The starting design is an antibody Fv modelled against a DUF2283 domain-containing protein. Its heavy-chain loop CDR-H3 lies across the target's strands, CDR-H2 meets a neighbouring loop, and the light chain covers the adjoining surface.

Target: MKFEYDKTVDAGYIYVADDIAEGEAVKTIQLNDNIILDFDKNGKLLGIEILDASKVLNKNVLLQSE

Starting design: VH: QVQLVQSGAEVKKPGSSVKVSCRASGGNFRNAIISWVRQAPGQGLEWMGGIFVSNGKTHYAQKFQGRVTITADASTSTAYMELSSLRSEDTAVYYCARRPESKIGNLRSLALLLEYWGQGTLVTVSS VL: AIRMTQSPSSVSASVGDRVTITCRASQSIYSFLAWYQQKPGKAPKLLIYSAKRLQSGVPSRFSGSGSGTDFTLTISSLQPEDFATYYCQQGLSYVWTFGPGTKVDIK

Predicted structure:
């Protein structure tokens, strides 16, 4: 699994699928203020968005992805 | 810095078509989602449709389905909106708008935002 | 499509007033709600995304709250430059929909 961090918006993304096409995430569920799950049209989990990532993830995780 | 510059104002007759251009500079145009939003005089904002530049996929508001065509040309960093069978109620300012730049192209929370806006193009439909 | 409503349709207020605008969605949109400010003759400007997150460069007197179907934009102390029309927008569906707008006028 791959993790990316964008510090300009303080958001992270955990890729469950190796490759996600634009517009493939058609069903989205928000678990809480910081965790969003993206699914394809068949209900398969594509990835996990993490908002306010610097406040909810360990600094070592964020630095690794930079 | 992303900037969107639209083509100039147009006066059209009922039944004709109009094609408005939106030229982008700055940012990564291939990763853009370009939306078209119109505003009739004294009215609110109305989304017409949009295009994912990376793969050419389009979505249209049901009201405009069959009359609107949205395209993009990555080689010129330009998006286009064509509206056909014009009526007087199509008189409006037409905006192009674009999602935020992000290193992460799959951020659903940002994909549907309209951070950058063109200056608007007035289209007047009169006999 | 997800219908968005706003109230009030307009408000008259003085500089320094606290102004509250509400937005309601026809179904849950979680926190996928954006607020835009538009001044006459200008393109809209993104103020708030994800219901409560301020866009870069937006003054801290603006705040957003809510989740699900009910959302609020608050201006804690109205400034002269804040007289504008404010629109909410749902960000869950690829069929973008805006609220009808709330005009904030000088009293």
């Amino acid at each position: 699994m791959k993790f990316e961090y964008d510090k300009t918006v303080d958001a992270g993304y955990i890729y469950v699928a190796d490759d996600i096409a634009e517009g493939e995430a058609v069903k989205t569920i928000q678990l809480n203020d910081n965790i969003i799950l993206d699914f394809d049209k068949n209900g398969k989990l594509l990835g996990i968005e993490i908002l306010d990532a610097s406040k909810v993830l360990n600094k070592n995780v964020l630095l690794q992805s930079e | 810095q992303v900037q969107l510059v639209q083509s100039g104002a147009e006066v059209k007759k009922p039944g004709s078509s109009v094609k408005v251009s939106c030229r982008a500079s700055g940012g990564n145009f291939r990763n853009a989602i370009i939306s078209w939003v119109r505003q009739a005089p004294g009215q609110g904002l109305e989304w017409m449709g949009g295009i994912f530049v990376s793969n050419g996929k389009t979505h249209y508001a049901q009201k405009f389905q069959g009359r609107v065509t949205i395209t993009a040309d990555a080689s010129t960093s330009t998006a286009y909106m064509e509206l056909s069978s014009l009526r007087s109620e199509d008189t409006a300012v037409y905006y192009c708008a674009r999602r935020p730049e992000s290193k992460i192209g799959n951020l659903r929370s940002l994909a549907l935002l309209l951070e950058y806006w063109g200056q608007g193009t007035l289209v007047t439909v009169s006999s | 499509a997800i219908r968005m409503t706003q109230s009030p349709s307009s408000v008259s207020a003085s500089v320094g007033d606290r102004v509250t605008i509400t937005c309601r969605a026809s179904q849950s949109i979680y926190s996928f709600l954006a607020w835009y400010q538009q001044k006459p003759g200008k393109a809209p400007k993104l103020l708030i995304y994800s219901a409560k997150r301020l866009q870069s460069g937006v003054p801290s007197r603006f705040s957003g709250s809510g989740s699900g179907t009910d959302f609020t934009l608050t201006i804690s102390s109205l400034q002269p430059e804040d007289f504008a029309t404010y629109y909410c927008q749902q960000g869950l569906s690829y069929v973008w929909t805006f609220g009808p707008g709330t005009k904030v006028d000088i009293k």

Binder residues carry H: or L: for the heavy or light chain, target residues have no prefix, and numbering is sequential along each chain. CDR-H3 contacts a surface that includes D6, A11, Y13, T28 and E49, and forms a salt bridge to E22 through H:R99. The light chain reaches Q30, I36 and D52. All structures and outcomes here are computed predictions, not measurements.

## Design 1

Q: L:K52 in CDR-L2 forms a salt bridge with D33. What does L:K52S do?

A: Predicted affinity is about the same, and the starting design remains the parent sequence. Serine makes no lasting target contact, so the bridge probably contributes little, as is common for charge pairs exposed to water.

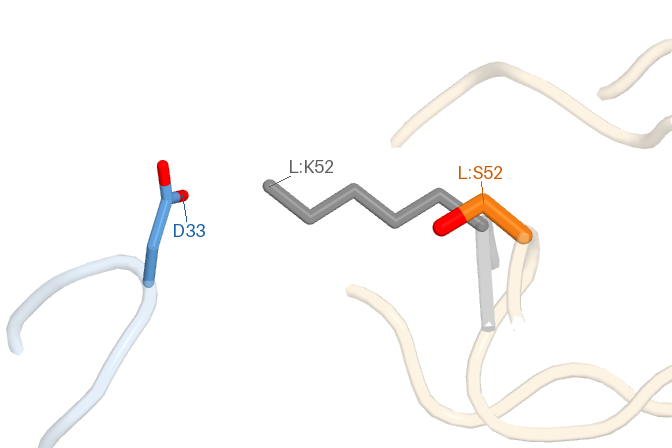
L:K52S beside D33, with the old side chain gray, the new one orange and the target blue. In every panel, a dashed line is a polar contact in that particular model; the text follows the consensus of the predictions, so the two can differ.

## Design 2

Q: H:G105 in CDR-H3 only grazes E22. How does H:G105I compare?

A: It scores above the parent sequence and is carried forward. Isoleucine rests against E22, while H:K57 and H:N106 gain hydrogen bonds to the backbones of G23 and I20, respectively. The branched side chain may both cover the nonpolar stem of E22 and steady the binder's loop.

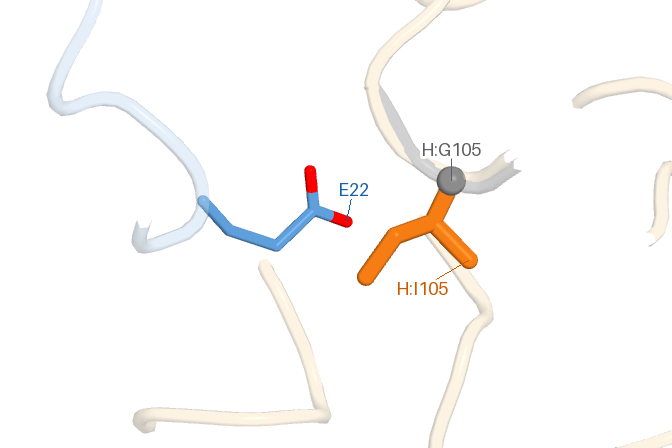
H:G105I next to E22.

## Design 3

Q: H:N106 in CDR-H3 touches Y13 and I20, and hydrogen-bonds to Y15 and the I20 backbone. What follows from H:N106Q?

A: This is a predicted gain, and it joins the parent sequence. Glutamine keeps the Y13 and I20 interactions and lies against Y15 instead of hydrogen-bonding to it. Its extra methylene probably fills this aromatic patch better while the amide still reaches the backbone.

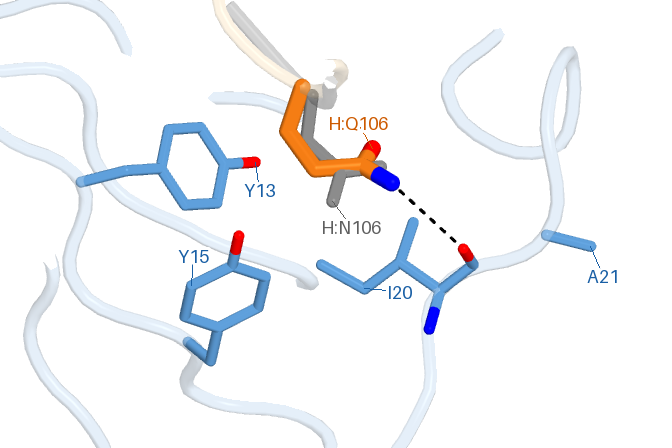
H:N106Q among Y13, Y15, I20 and A21.

## Design 4

Q: H:I33 in CDR-H1 has only a glancing contact with E22. What is the effect of H:I33V?

A: The predicted effect is negative, so isoleucine stays. Valine still brushes E22. H:S54 gains a hydrogen bond to E22 and H:K57 settles against G23, but H:R108 loses its A25 backbone bond and its close fit with T28. The missing methyl may support neighbouring loops, since the direct contact does not explain the loss.

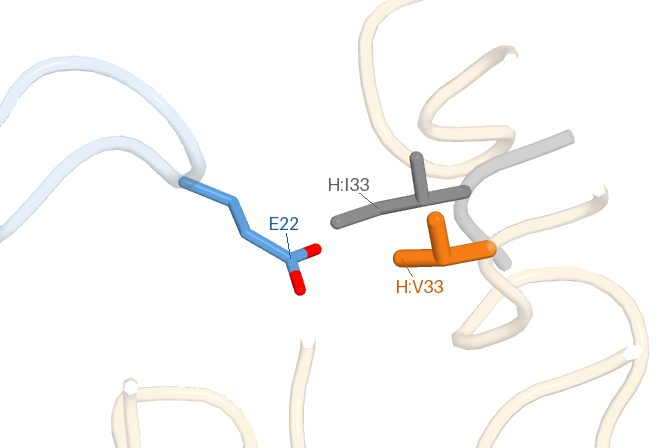
H:I33V near E22.

## Design 5

Q: H:K57 in CDR-H2 hydrogen-bonds to the G23 backbone. How does H:K57R fare?

A: It scores about level with the parent sequence and is not adopted. Arginine leans on G23 without the hydrogen bond, apparently an even exchange between long, positive side chains.

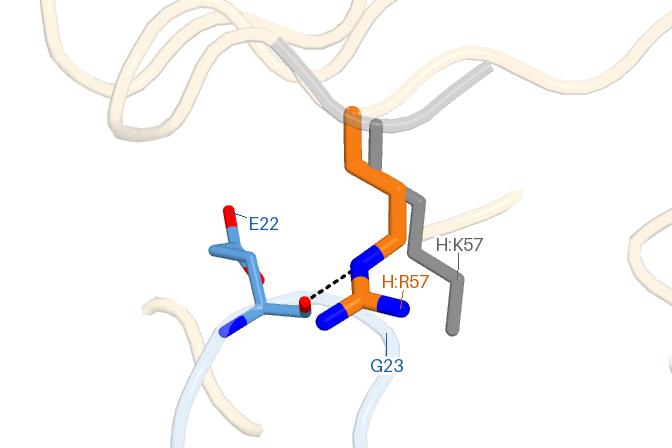
H:K57R beside E22 and G23.

## Design 6

Q: L:Y94 in CDR-L3 touches G23 and hydrogen-bonds to the A25 backbone. What happens with L:Y94V?

A: The mutation is predicted to be tolerated, without a gain, and tyrosine stays. Valine has no persistent target contact, which suggests that the tyrosine's interactions add little here.

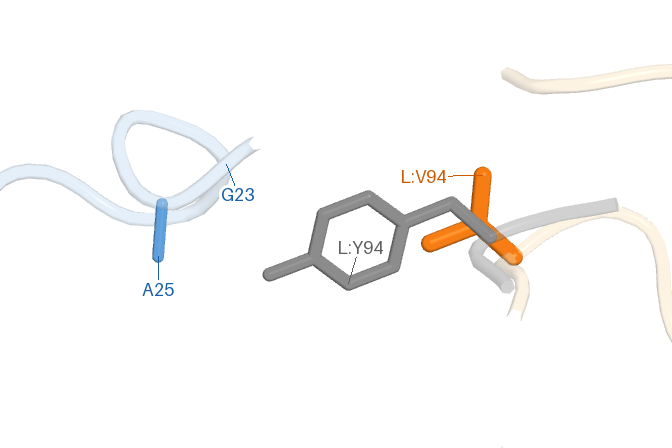
L:Y94V with G23 and A25.

## Design 7

Q: H:L107 in CDR-H3 sits against A11, Y13 and E49. What does H:L107R do?

A: Predicted affinity is lower, and leucine is retained. Arginine keeps A11 and forms a salt bridge with E49, but leaves Y13. The contacts of H:S102 with D6, H:L110 with V9 and L:Y94 with A25 also disappear. The charge pair probably cannot repay the cost of placing a long, charged group on a partly hydrophobic patch.

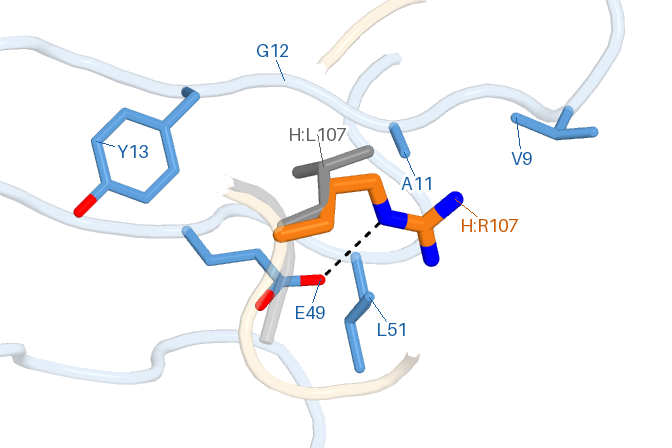
H:L107R among A11, Y13, E49 and neighbouring target residues.

## Design 8

Q: Starting again from leucine against A11, Y13 and E49, how does H:L107Y compare?

A: It scores far below the parent sequence and is discarded. Tyrosine contacts A11, E49 and L51 and hydrogen-bonds to the I50 backbone, but misses Y13, while H:I105 comes away from E22. The rigid ring probably fits leucine's space poorly, despite its new interactions.

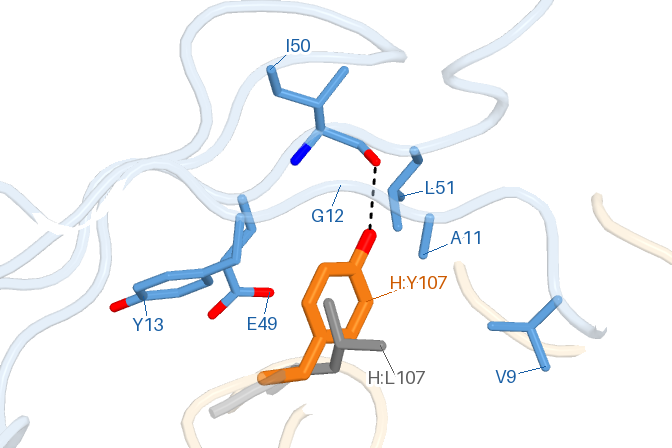
H:L107Y with target residues including A11, Y13, E49, I50 and L51.

## Design 9

Q: H:R108 in CDR-H3 lies against T28 and hydrogen-bonds to it and to the A25 backbone, while its own backbone bonds to E49. What follows from H:R108T?

A: There is little predicted change, and arginine stays. Threonine preserves the backbone bond and adds side-chain hydrogen bonds to D38 and E49. These may offset both the lost arginine contacts and a lost contact between H:L107 and Y13.

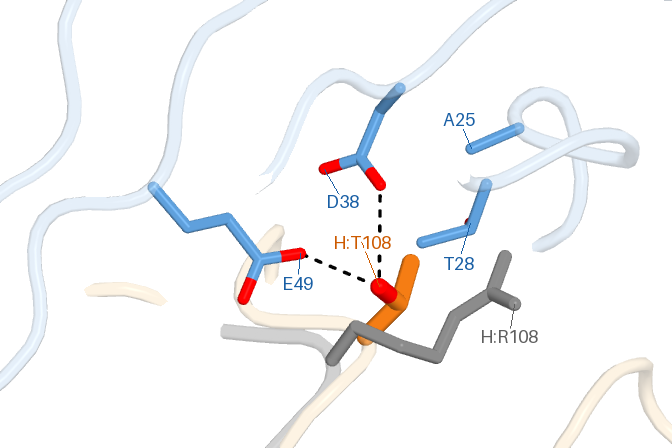
H:R108T among A25, T28, D38 and E49.

## Design 10

Q: H:K103 in CDR-H3 touches D6 and hydrogen-bonds to the Y5 backbone, and L:Y30 in CDR-L1 covers I29 and Q30. What do H:K103L and L:Y30T do together?

A: They bring a large predicted loss, and neither is kept. Leucine makes only a backbone hydrogen bond to D6, and threonine just skims Q30. Losing either the Y5 bond or the aromatic cover could be responsible, and this design cannot separate them.

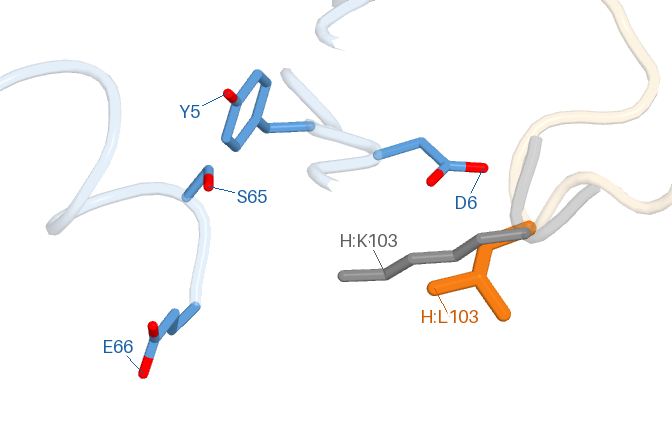
H:K103L with Y5, D6, S65 and E66.

## Design 11

Q: H:S102 in CDR-H3 hydrogen-bonds to D6. How does H:S102K fare?

A: It is predicted to be damaging, so serine stays. Lysine forms no salt bridge with D6 and only grazes V9, while H:Q106 and H:R108 lose their bonds to the target backbone. A short hydroxyl probably meets D6 at a distance that lysine overshoots.

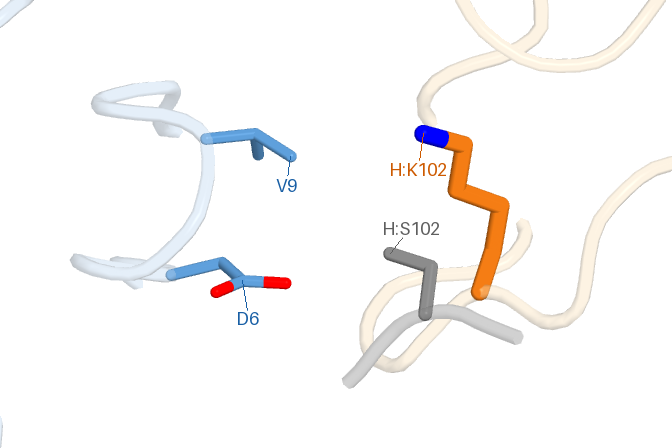
H:S102K near D6 and V9.

## Design 12

Q: H:L107 contacts A11, Y13 and E49 in the parent sequence. What is the effect of H:L107P?

A: Predicted affinity is much lower, and the mutation is dropped. Proline touches Y13 and E49 but no longer A11. Its ring is probably too compact to span the patch, and it also constrains the backbone and removes an amide hydrogen.

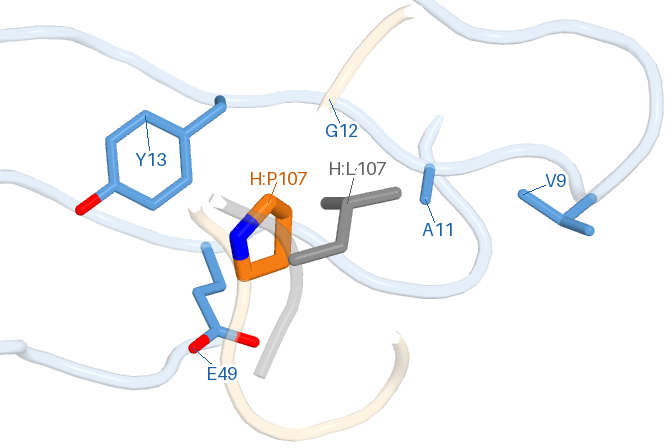
H:L107P among V9, A11, G12, Y13 and E49.

## Design 13

Q: H:F52 in CDR-H2 rests on E22 and G23, and H:L107 on A11, Y13 and E49. How does H:F52W with H:L107V compare?

A: The predicted effect is strongly negative, and the parent sequence stands. Tryptophan keeps only E22, valine loses A11, and H:Q106 and H:R108 lose bonds to the target backbone. Neither mutation can be blamed alone. Still, none of these replacements for H:L107 touches both A11 and Y13, suggesting that leucine's reach and shape matter.

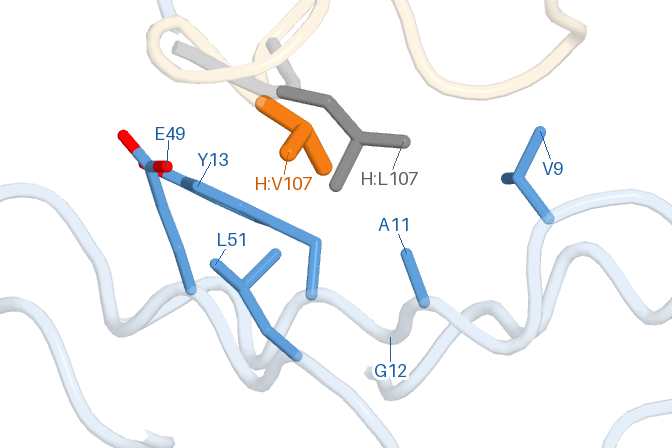
H:L107V with target residues including A11, Y13 and E49.

## Design 14

Q: L:G91 and L:W96 in CDR-L3 make no sustained target contact. What happens with L:G91T and L:W96I?

A: The pair is predicted to be advantageous, and both enter the parent sequence. Neither new residue engages the target. L:Y94 gains contact with A25, while H:R108 loses its bond to that residue's backbone. These shifts do not clearly explain the gain, which may come from how either or both mutations seat the loops.

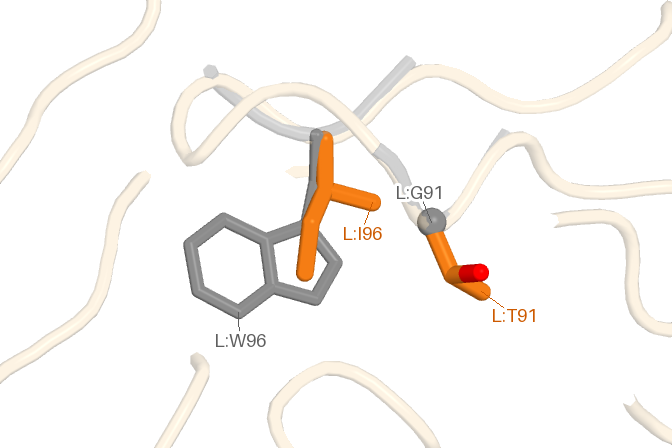
L:G91T and L:W96I, with no target residue near enough to draw.

## Design 15

Q: H:S109 in CDR-H3 hydrogen-bonds to E49 through both backbone and side chain. What does H:S109P do?

A: It scores below the parent sequence and is set aside. Proline touches I36, but the E49 bonds vanish, as do the contacts of H:S102 with D6 and H:L107 with Y13. The likely cause is that proline has neither an amide hydrogen nor a hydroxyl to offer the carboxylate.

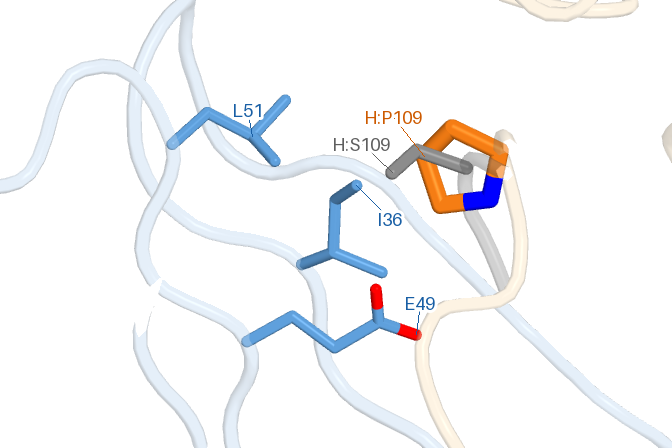
H:S109P beside I36, E49 and L51.

## Design 16

Q: L:F32 in CDR-L1 lies against T28 and I36. How does L:F32L fare?

A: Predicted affinity is essentially unchanged, and phenylalanine stays. Leucine only brushes Q30 and I36. New hydrogen bonds from L:S31 to Q30 and from H:R108 to the A25 backbone may compensate for the looser fit.

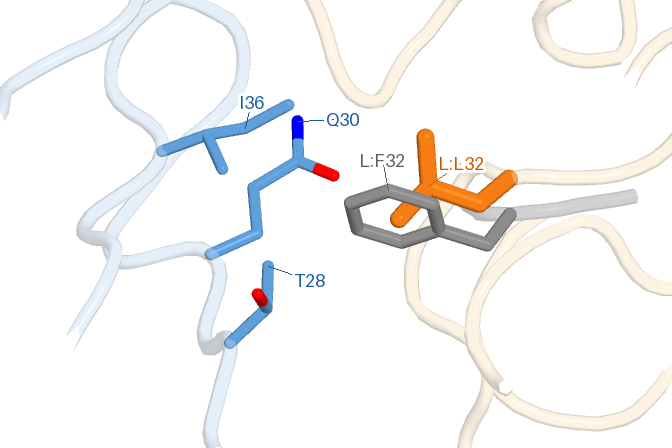
L:F32L with T28, Q30 and I36.

## Design 17

Q: In CDR-L3, L:L92 touches T28, while L:Y94 covers G23 and A25 and bonds to the A25 backbone. What follows from L:L92M with L:Y94P?

A: The result is a predicted loss, and neither is adopted. Methionine scarcely reaches T28, proline has no stable target contact, and H:F52 and H:K57 both lose G23. Because valine was tolerated at L:Y94 in an earlier parent sequence, proline's backbone constraint or the methionine seems a likelier cause than the missing ring, although neither is isolated.

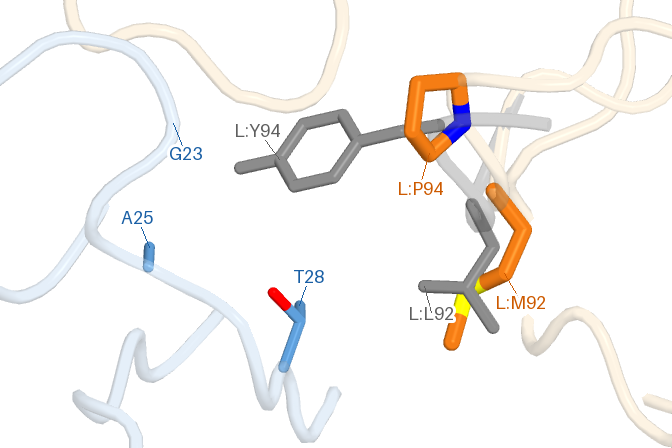
L:L92M and L:Y94P near G23, A25 and T28.

## What the target favors

Design 14 is the best overall, scoring far above the start with a confidently predicted interface. It carries H:G105I, H:N106Q, L:G91T and L:W96I.

Final design: VH: QVQLVQSGAEVKKPGSSVKVSCRASGGNFRNAIISWVRQAPGQGLEWMGGIFVSNGKTHYAQKFQGRVTITADASTSTAYMELSSLRSEDTAVYYCARRPESKIIQLRSLALLLEYWGQGTLVTVSS VL: AIRMTQSPSSVSASVGDRVTITCRASQSIYSFLAWYQQKPGKAPKLLIYSAKRLQSGVPSRFSGSGSGTDFTLTISSLQPEDFATYYCQQTLSYVITFGPGTKVDIK

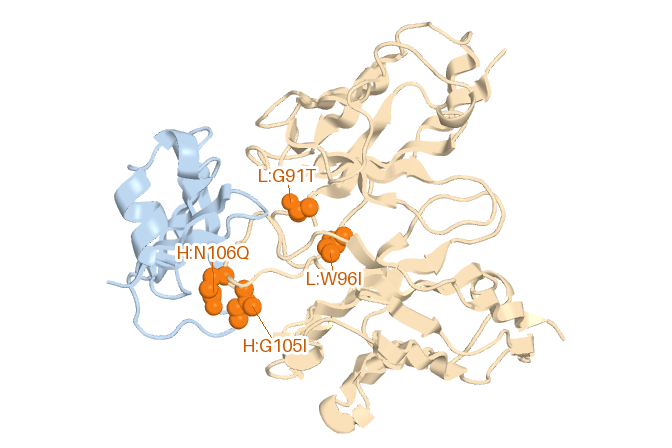
The final complex, with the target pale blue, the binder pale orange and side chains that differ from the start as orange spheres.

The predictions favor an interface carried by CDR-H3, with side chains sized closely to the surface. They prefer leucine at H:107 across A11 and Y13, isoleucine at H:105 against E22, and glutamine at H:106 among Y13, Y15 and I20. Small hydrogen-bond donors, the serines at H:102 and H:109, suit the acidic D6 and E49.

Around this core, the predictions favor keeping H:I33 and pairing L:T91 with L:I96, probably for indirect support. H:K103 and L:Y30 are also best kept, although they were only changed together. There is more freedom at L:32, L:52, L:94, H:57 and H:108, each of which tolerates a substitution.

The changes to avoid, by these predictions, are charged, bulkier or shorter side chains at H:107, proline at H:107 or H:109, and long positive residues placed in the core merely because a target acid is nearby.